# Side-chain substitutions in a nanobody directed at a DUF192 protein

A surface that mixes charged side chains, nonpolar patches and exposed backbone poses a chemical problem: a binder must cover the nonpolar parts without leaving polar groups buried and unpaired. Here that surface belongs to a DUF192 domain-containing protein from Alphaproteobacteria, and the binder is a nanobody (VHH). All structures and outcomes are model predictions, untested by experiment.

Target sequence: MPSQMRLRSGLTALAGALSLLAACAQQPAAQEAATRAAPAGPASAPAAGAIGNPPAGFEALETVTPAGRARFFVEIADTDAEREKGLMFRKEVPPDRGMLFDFKTPREVAFWMKNTLIPLDIIYIRADGTVLSIARNTTPLSEAPIPSGGPILGVLELAGGRAGEIGLMPGDRIEHRIFKRD

Starting nanobody: QVQLQESGGGLVQAGGSLRLSCAASGNISSLLAMGWYRQAPGKERELVASIFRNGSILYADSVKGRFTISRDNAKNTVYLQMNSLKPEDTAVYYCAALRDTGSGYRSLYDDYIDYWGQGTQVTVSS

The two are predicted to dock like this:
């Protein structure tokens, strides 16, 4: 009774059930809105993300997934004080914005939502720019530690739910200058 | 100042168990977390387990399901129950403590630990 064949069939069927990914890949409306030189920051937050040049104090960052690329303007937290504060006390994070924490050298960390008033997606990023793990829709004000699960160079914080909207998963790539220092 | 005193190390056969203890004294009300790190010969010190003031617990992947961290608040003591020990668990085990600094994150690398114990040897023979 070779149960191995049943296991393979089950895995194949589960992979085939991911036809929901095809529905997510069909976001031509967001693509269409972006190409019309639409106003910055539409309510639906197009999958492609931010348009134009970064505002003062921000840098462009791109996520790269099988569904495509999404662009964000991020503040950089690269001093002890900036990283320790993060997005504490912020009342909102727009869908095309975020914060990139630069740890300068790879290290394992734990983040929490202390003094953080809005849900965030916390994206842990290896030195080579690949996503290690994502904590999605984190609970505001929670002091429960959220470990990175391994050494990381950067942490990207986005509005809660935003990583899901753009199809970002562990193993996908983040493009930004801090991951290209070599 | 906080002082940490480990006990309970020793020699054990593979598959065996040990329980480590770490008693804390001094200004312990300032601590965010206590836990265990280990250093094998020729390797860097690494996190094993931590228990936070709010009761949250972190484990290294290599010990999940085999090791259990717990705390006795009345004795200001943290325990590491180590089951199903393997030769690769052989190391000096250090008690460690982190201060509450108000930060939104903590590095878990050993160079950011505020207080260290002196270490206790655990040797797992094959």
């Amino acid at each position: 009774m070779p149960s191995q064949m049943r296991l393979r069939s089950g895995l194949t069927a589960l992979a085939g059930a991911l036809s929901l990914l095809a529905a997510c890949a069909q976001q031509p409306a967001a693509q269409e809105a972006a190409t019309r030189a639409a106003p910055a920051g539409p309510a639906s937050a197009p999958a492609a993300g931010a348009i134009g040049n970064p505002p003062a104090g921000f840098e462009a960052l791109e996520t790269v997934t099988p569904a495509g690329r999404a662009r964000f303007f991020v503040e950089i937290a690269d001093t002890d004080a900036e990283r320790e504060k993060g997005l504490m006390f912020r009342k909102e994070v727009p869908p095309d914005r975020g914060m990139l924490f630069d740890f300068k050298t790879p290290r394992e960390v734990a983040f929490w939502m202390k003094n953080t008033l809005i849900p965030l997606d916390i994206i842990y990023i290896r030195a080579d720019g690949t996503v290690l793990s994502i904590a999605r829709n984190t609970t505001p004000l929670s002091e429960a530690p959220i470990p990175s699960g391994g050494p990381i160079l950067g942490v990207l914080e986005l509005a809660g739910g935003r990583a899901g909207e753009i199809g970002l998963m562990p193993g996908d790539r983040i493009e930004h200058r801090i991951f290209k220092r070599d | 100042q906080v002082q940490l005193q480990e006990s309970g190390g020793g020699l054990v056969q593979a598959g065996g168990s040990l329980r480590l203890s770490c008693a804390a004294s001094g200004n312990i009300s300032s601590l965010l977390a206590m836990g265990w790190y280990r250093q094998a010969p020729g390797k860097e010190r690494e996190l094993v387990a931590s228990i936070f003031r709010n009761g949250s617990i972190l484990y290294a992947d290599s010990v999940k399901g085999r090791f259990t961290i717990s705390r006795d608040n009345a004795k200001n003591t943290v325990y590491l129950q180590m089951n199903s020990l393997k030769p690769e668990d052989t190391a000096v085990y250090y008690c460690a403590a982190l201060r509450d600094t108000g930060s939104g994150y903590r590095s878990l690398y050993d160079d950011y630990i505020d207080y260290w114990g002196q270490g206790t040897q655990v040797t797992v023979s094959s």

Numbering is sequential along each chain rather than by an antibody scheme. The starting design meets the target mainly through its CDR3 loop, with support from CDR1 and CDR2. Each round alters the current lead, the best design so far, and is compared with it.

## 1. Leucine 108 to asparagine

The predicted effect of leucine 108 to asparagine on target engagement is a large reduction. In the current lead, this CDR3 leucine lies against target Glu108, Val109 and Ala110, and its backbone hydrogen-bonds to that of Glu108. The variant cannot be placed reliably on the target. A polar amide is probably a poor replacement for hydrocarbon on this strand.

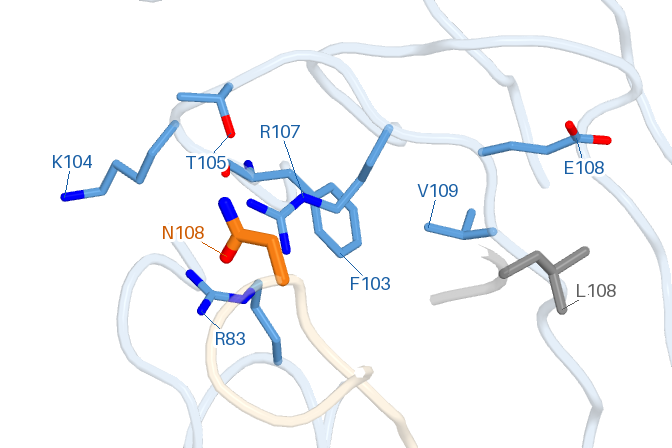
Leucine 108 to asparagine, laid onto the earlier pose near target Arg107, Glu108 and Val109, with the old side chain gray, the new one orange and target residues blue. Dashes in these pictures mark polar contacts in a single prediction; the text counts only contacts that most of the models share.

## 2. Asparagine 54 to aspartate

Taken on its own, asparagine 54 to aspartate appears roughly binding-neutral in the model. Both side chains only graze target Glu143 and Ala144, which may explain why the added charge at this CDR2 position matters little. The pose shifts, and binder Leu108 stops resting against target Glu108. The substitution is not retained.

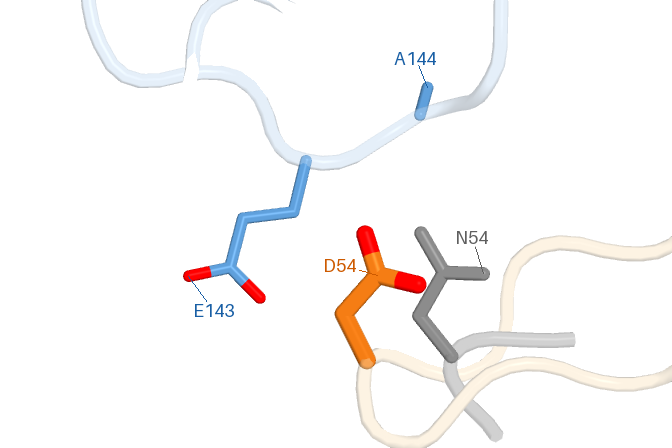
Asparagine 54 to aspartate, beside target Glu143 and Ala144.

## 3. Tyrosine 105 to glutamine

With tyrosine 105 to glutamine, the binder is predicted to hold the target less firmly. This CDR3 tyrosine hydrogen-bonds to target Arg83 and nestles among Arg83, Glu84, Phe103, Val109 and Phe111. The variant has no dependable pose. Glutamine can form hydrogen bonds, but presumably cannot replace a flat ring among these largely nonpolar neighbors.

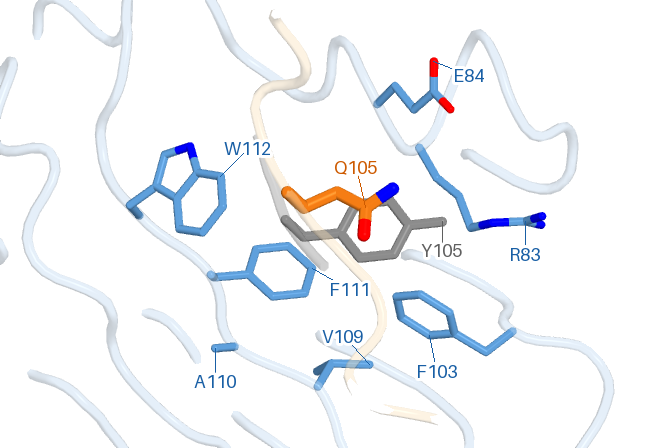
Tyrosine 105 to glutamine, laid onto the earlier pose near target Arg83, Phe103, Val109 and Phe111.

## 4. Serine 103 to leucine, tyrosine 105 to glycine and tyrosine 112 to asparagine

Bearing serine 103 to leucine, tyrosine 105 to glycine and tyrosine 112 to asparagine, the binder is expected to bind less strongly. In the current lead's CDR3, Ser103 touches target Glu84 and makes a backbone hydrogen bond with target Trp112, while binder Tyr112 lies against target Arg107 and hydrogen-bonds to it. No reliable pose emerges for the variant. Losing the Tyr105 ring is a plausible contributor, but the effects cannot be separated.

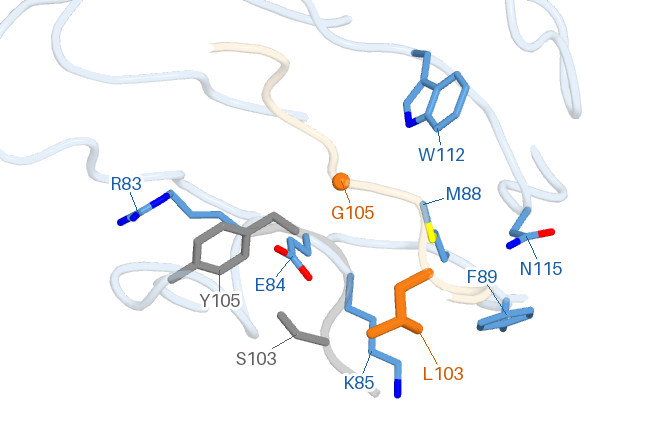
Tyrosine 105 to glycine and serine 103 to leucine, near target Arg83, Glu84, Met88 and Trp112.

## 5. Tyrosine 105 to serine

For tyrosine 105 to serine, computed engagement falls far below that of the current lead. The variant's position on the target is again uncertain. Serine keeps a hydroxyl, but is probably too short to reach target Arg83 or fill the space beside target Phe103, Val109 and Phe111.

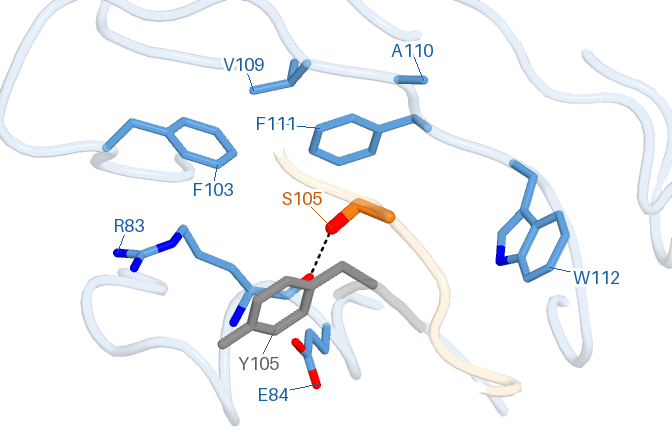
Tyrosine 105 to serine, with target Arg83, Phe103, Val109 and Phe111.

## 6. Leucine 108 to valine

On its own, leucine 108 to valine appears to disfavor binding in the prediction. The model finds no convincing pose. Valine is nonpolar but shorter, and branches next to the backbone, so it may fail to cover target Val109 and Ala110 as leucine does. The starting design remains the current lead.

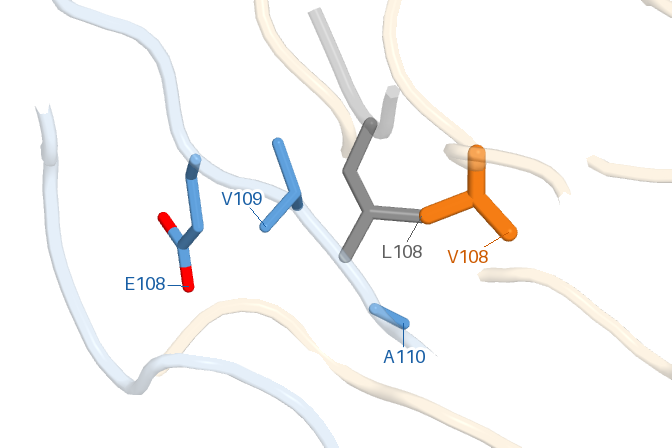
Leucine 108 to valine, alongside target Glu108, Val109 and Ala110.

## 7. Glycine 102 to arginine

With glycine 102 to arginine, the modelled hold on the target loosens. This CDR3 glycine only brushes target Met88 and Lys114, and the variant cannot be positioned with confidence. Arginine may bring unwelcome positive charge toward the lysine, or restrict a loop shape that glycine permits.

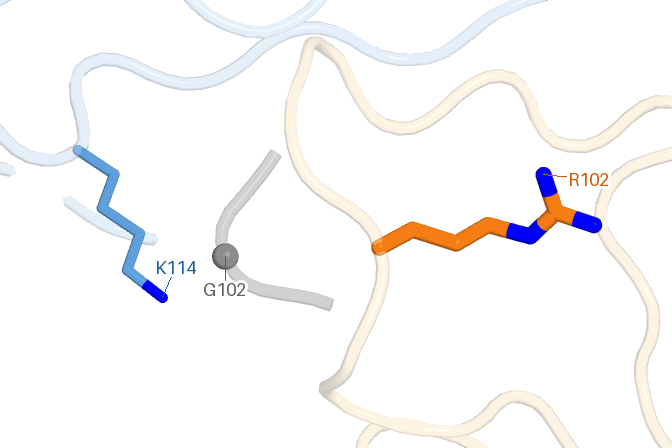
Glycine 102 to arginine, laid onto the earlier pose near target Lys114.

## 8. Glycine 104 to tyrosine

Bearing glycine 104 to tyrosine, the binder has essentially unchanged predicted binding strength. The CDR3 glycine pairs its backbone with those of target Glu84 and Trp112. Tyrosine preserves this pairing, hydrogen-bonds to target Glu157, and packs against it, the Glu84 to Met88 stretch, Phe101 and Phe111. However, the pose shifts and binder Leu108 loses contact with target Ala110. There seems to be room for a large side chain, but the adjustment may offset the new contacts. The glycine stays.

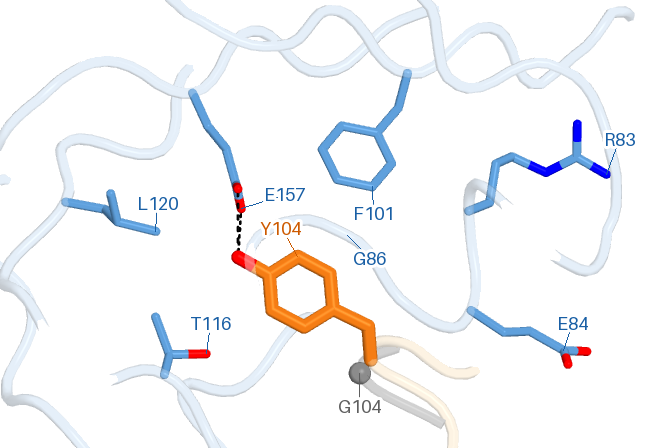
Glycine 104 to tyrosine, among target Glu84, Gly86, Phe101 and Glu157.

## 9. Glycine 104 to arginine

The predicted effect of glycine 104 to arginine is a large improvement in engagement. The backbone pairing with target Glu84 and Trp112 persists. The new side chain runs along target Glu84, Met88 and Phe111, hydrogen-bonds to Thr116 and the Trp112 backbone, and forms a salt bridge with Glu157.

Since tyrosine also fills this space without a gain, the benefit probably comes from a flexible chain delivering positive charge to the glutamate, with polar partners around its tip. This variant becomes the current lead.

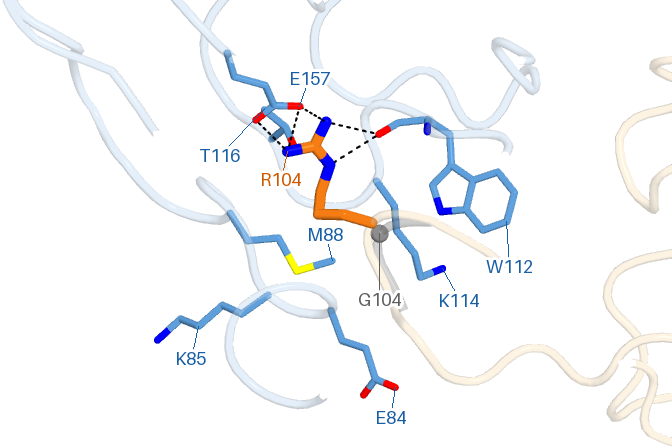
Glycine 104 to arginine, among target Glu84, Met88, Trp112, Thr116 and Glu157.

## 10. Phenylalanine 52 to tryptophan

Taken alone, phenylalanine 52 to tryptophan appears to favor binding in the model. The CDR2 phenylalanine rests on target Trp112 and Pro145, whereas tryptophan rests on Ala110 and Pro145. Binder Asn54 settles against target Ala144, while binder Leu58 leaves Pro145. The broader ring may cover this nonpolar patch better, although the exchange of contacts does not establish that. Trp52 is carried forward.

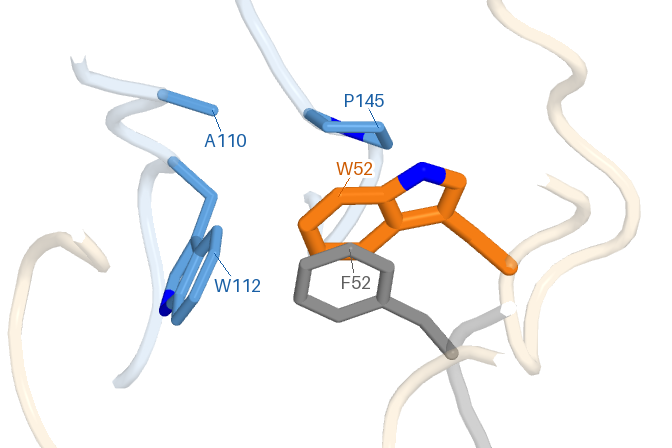
Phenylalanine 52 to tryptophan, with target Ala110, Trp112 and Pro145.

## 11. Leucine 108 to alanine

With leucine 108 to alanine, the binder is predicted to hold the target far less firmly. The backbone hydrogen bond to target Glu108 survives, but packing against Glu108, Val109 and Ala110 disappears. The pose shifts, separating binder Tyr105 from target Val109, binder Tyr109 from target Glu108, and binder Lys64 from target Thr12. The leucine side chain thus seems to help seat its neighbors.

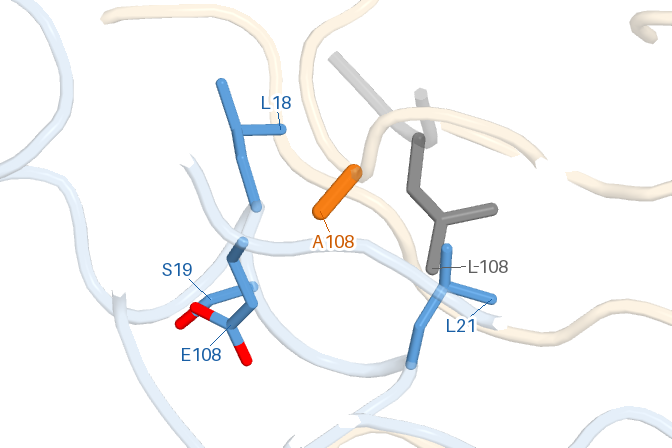
Leucine 108 to alanine, with the old binder laid onto the new pose near target Leu18, Ser19, Leu21 and Glu108.

## 12. Leucine 108 to isoleucine

Bearing leucine 108 to isoleucine, the binder is expected to bind less strongly. Isoleucine makes only glancing contact with target Glu108, Val109 and Ala110, without the backbone hydrogen bond, and binder Lys64 again loses target Thr12. These side chains are isomers, so shape is the likely cause: like valine, isoleucine branches close to the backbone.

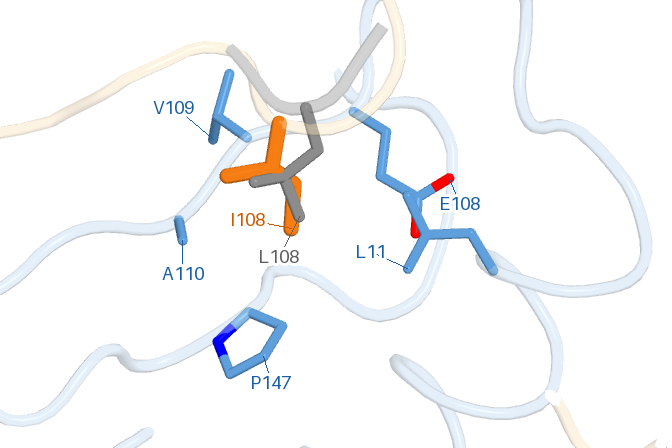
Leucine 108 to isoleucine, near target Glu108, Val109 and Ala110.

## 13. Tryptophan 52 to phenylalanine, tyrosine 105 to tryptophan and tyrosine 109 to glutamine

The joint effect of tryptophan 52 to phenylalanine, tyrosine 105 to tryptophan and tyrosine 109 to glutamine is reduced predicted engagement. Phe52 keeps target Pro145 but loses Ala110. Trp105 retains most of the tyrosine's packing, but loses target Glu84 and now hydrogen-bonds to the backbone of Arg83. In CDR3, Gln109 still lies against target Arg107, exchanging packing on Glu108 and a hydrogen bond to the Arg6 backbone for a hydrogen bond to the Glu108 backbone.

Reversing round 10 probably contributes, but neither of the other substitutions can be judged individually. None is retained.

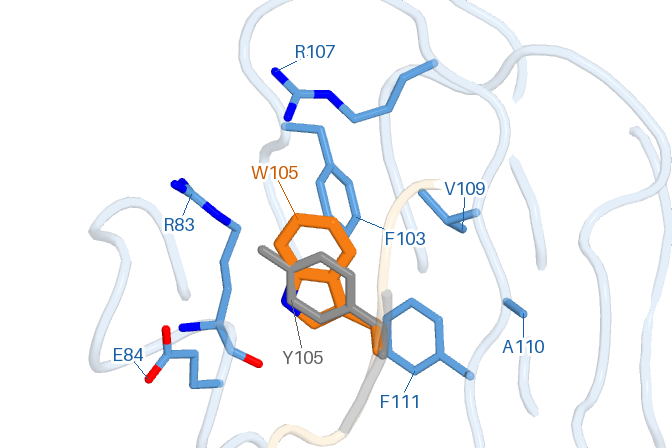
Tyrosine 105 to tryptophan, among target Arg83, Phe103, Val109 and Phe111.

## 14. Tyrosine 109 to aspartate

By itself, tyrosine 109 to aspartate appears to favor binding in the prediction. Aspartate gives up the tyrosine's packing on target Glu108 and its hydrogen bond to the Arg6 backbone. It stays against target Arg107 and hydrogen-bonds to the Glu108 backbone, as glutamine does in round 13. Negative charge may suit the neighboring arginine, although no salt bridge is modelled. Asp109 joins the current lead.

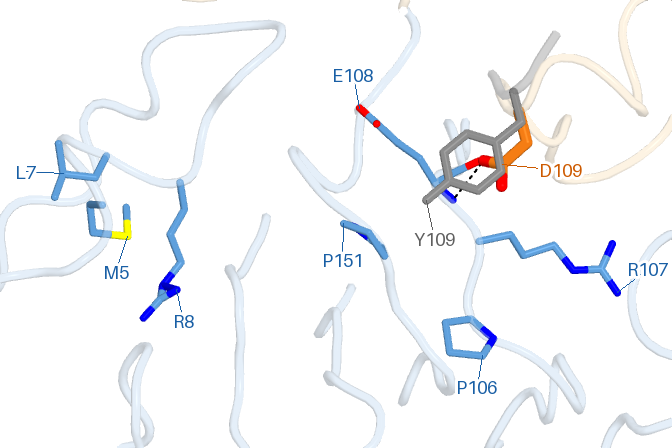
Tyrosine 109 to aspartate, near target Pro106, Arg107 and Glu108.

## 15. Alanine 33 to methionine, asparagine 54 to serine and aspartate 110 to alanine

With alanine 33 to methionine, asparagine 54 to serine and aspartate 110 to alanine, the binder is predicted to hold the target more firmly. Binder positions 33 (CDR1) and 110 (CDR3) have no persistent target contact before or after. Ser54 sits against target Ala144, where asparagine only skims Glu143, Ala144 and Pro145, and binder Trp52 loses target Ala110. These small changes do not clearly explain the gain or assign it to one substitution. All three are carried forward.

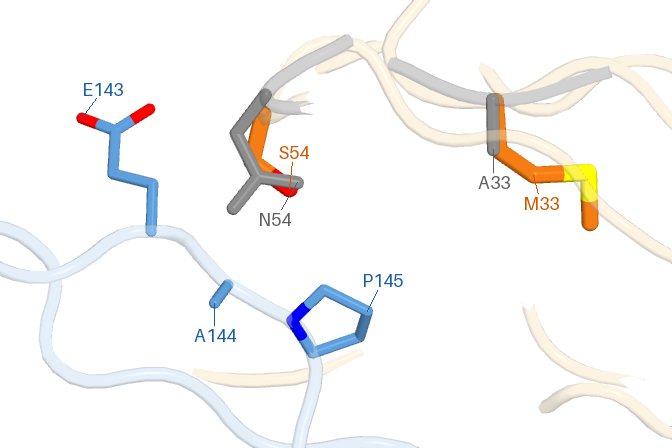
Asparagine 54 to serine and alanine 33 to methionine, with target Glu143, Ala144 and Pro145.

## 16. Glycine 102 to arginine

Bearing glycine 102 to arginine, the updated binder has weaker computed binding than the current lead. Arginine merely grazes target Glu84, along with the Met88 and Lys114 that glycine already brushes. Binder Asp100 gains a salt bridge with target Lys114, while binder Arg53 loses one with target Glu143. Unlike Arg104, this arginine finds no firm partner, which may leave its charge or bulk uncompensated. It is not retained.

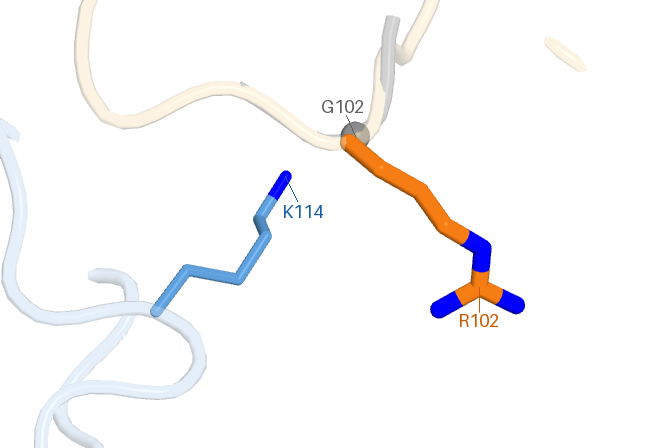
Glycine 102 to arginine, near target Lys114.

## 17. Leucine 108 to phenylalanine

For leucine 108 to phenylalanine, predicted engagement is greatly reduced. Phenylalanine keeps the backbone hydrogen bond to target Glu108 and the packing on Val109 and Ala110, and adds packing on Glu108. However, binder Ser107 loses its hydrogen bond to the Glu108 backbone. The ring may disturb the loop's fit, though the contacts alone do not account for so large a decline. Leu108 stays.

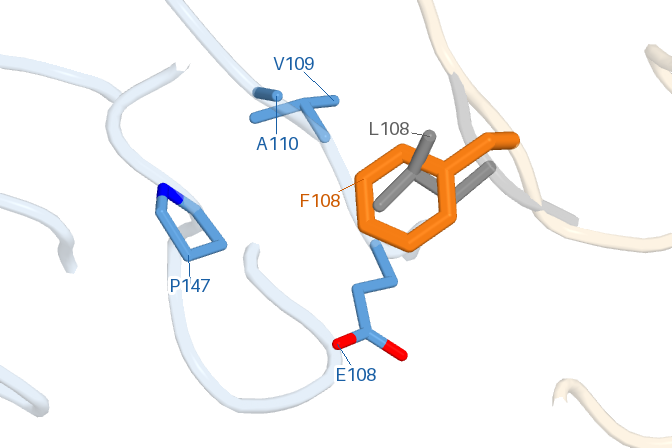
Leucine 108 to phenylalanine, with target Glu108, Val109, Ala110 and Pro147.

## The resulting design

The best design overall is that of round 15, which carries Met33, Trp52, Ser54, Arg104, Asp109 and Ala110. Its interface is modelled with confidence, and it is predicted to bind far better than the starting nanobody.

Final sequence: QVQLQESGGGLVQAGGSLRLSCAASGNISSLLMMGWYRQAPGKERELVASIWRSGSILYADSVKGRFTISRDNAKNTVYLQMNSLKPEDTAVYYCAALRDTGSRYRSLDADYIDYWGQGTQVTVSS

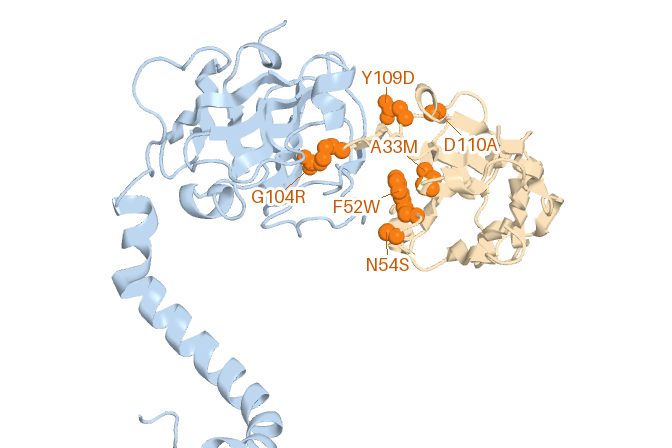
The final complex, with the target pale blue, the binder pale orange and side chains that differ from the start as orange spheres.

## What this target wants from a binder

The predictions favor a CDR3 that pairs its backbone with the target's, through binder positions 104, 106 and 108, and anchors it with well-matched side chains. Position 104 favors arginine, which reaches target Glu157 and Thr116. Position 105 favors tyrosine, set against target Phe103, Val109 and Phe111 and hydrogen-bonded to Arg83. Position 108 favors leucine, over target Val109 and Ala110, above every alternative tried.

Around this core, the predictions prefer tryptophan to phenylalanine at binder position 52, against target Pro145 and Trp112, and aspartate to tyrosine at binder position 109, beside target Arg107. Binder Leu32, Arg53, Leu58 and Tyr112 also contact the target, but are not varied individually. Met33, Ser54 and Ala110 are supported only as a group.

The predictions disfavor arginine at binder position 102, glutamine or serine at 105, and polar, shorter, beta-branched or aromatic replacements at 108. Added bulk alone brings no expected gain at 104, where the favored side chain also complements the target's charge.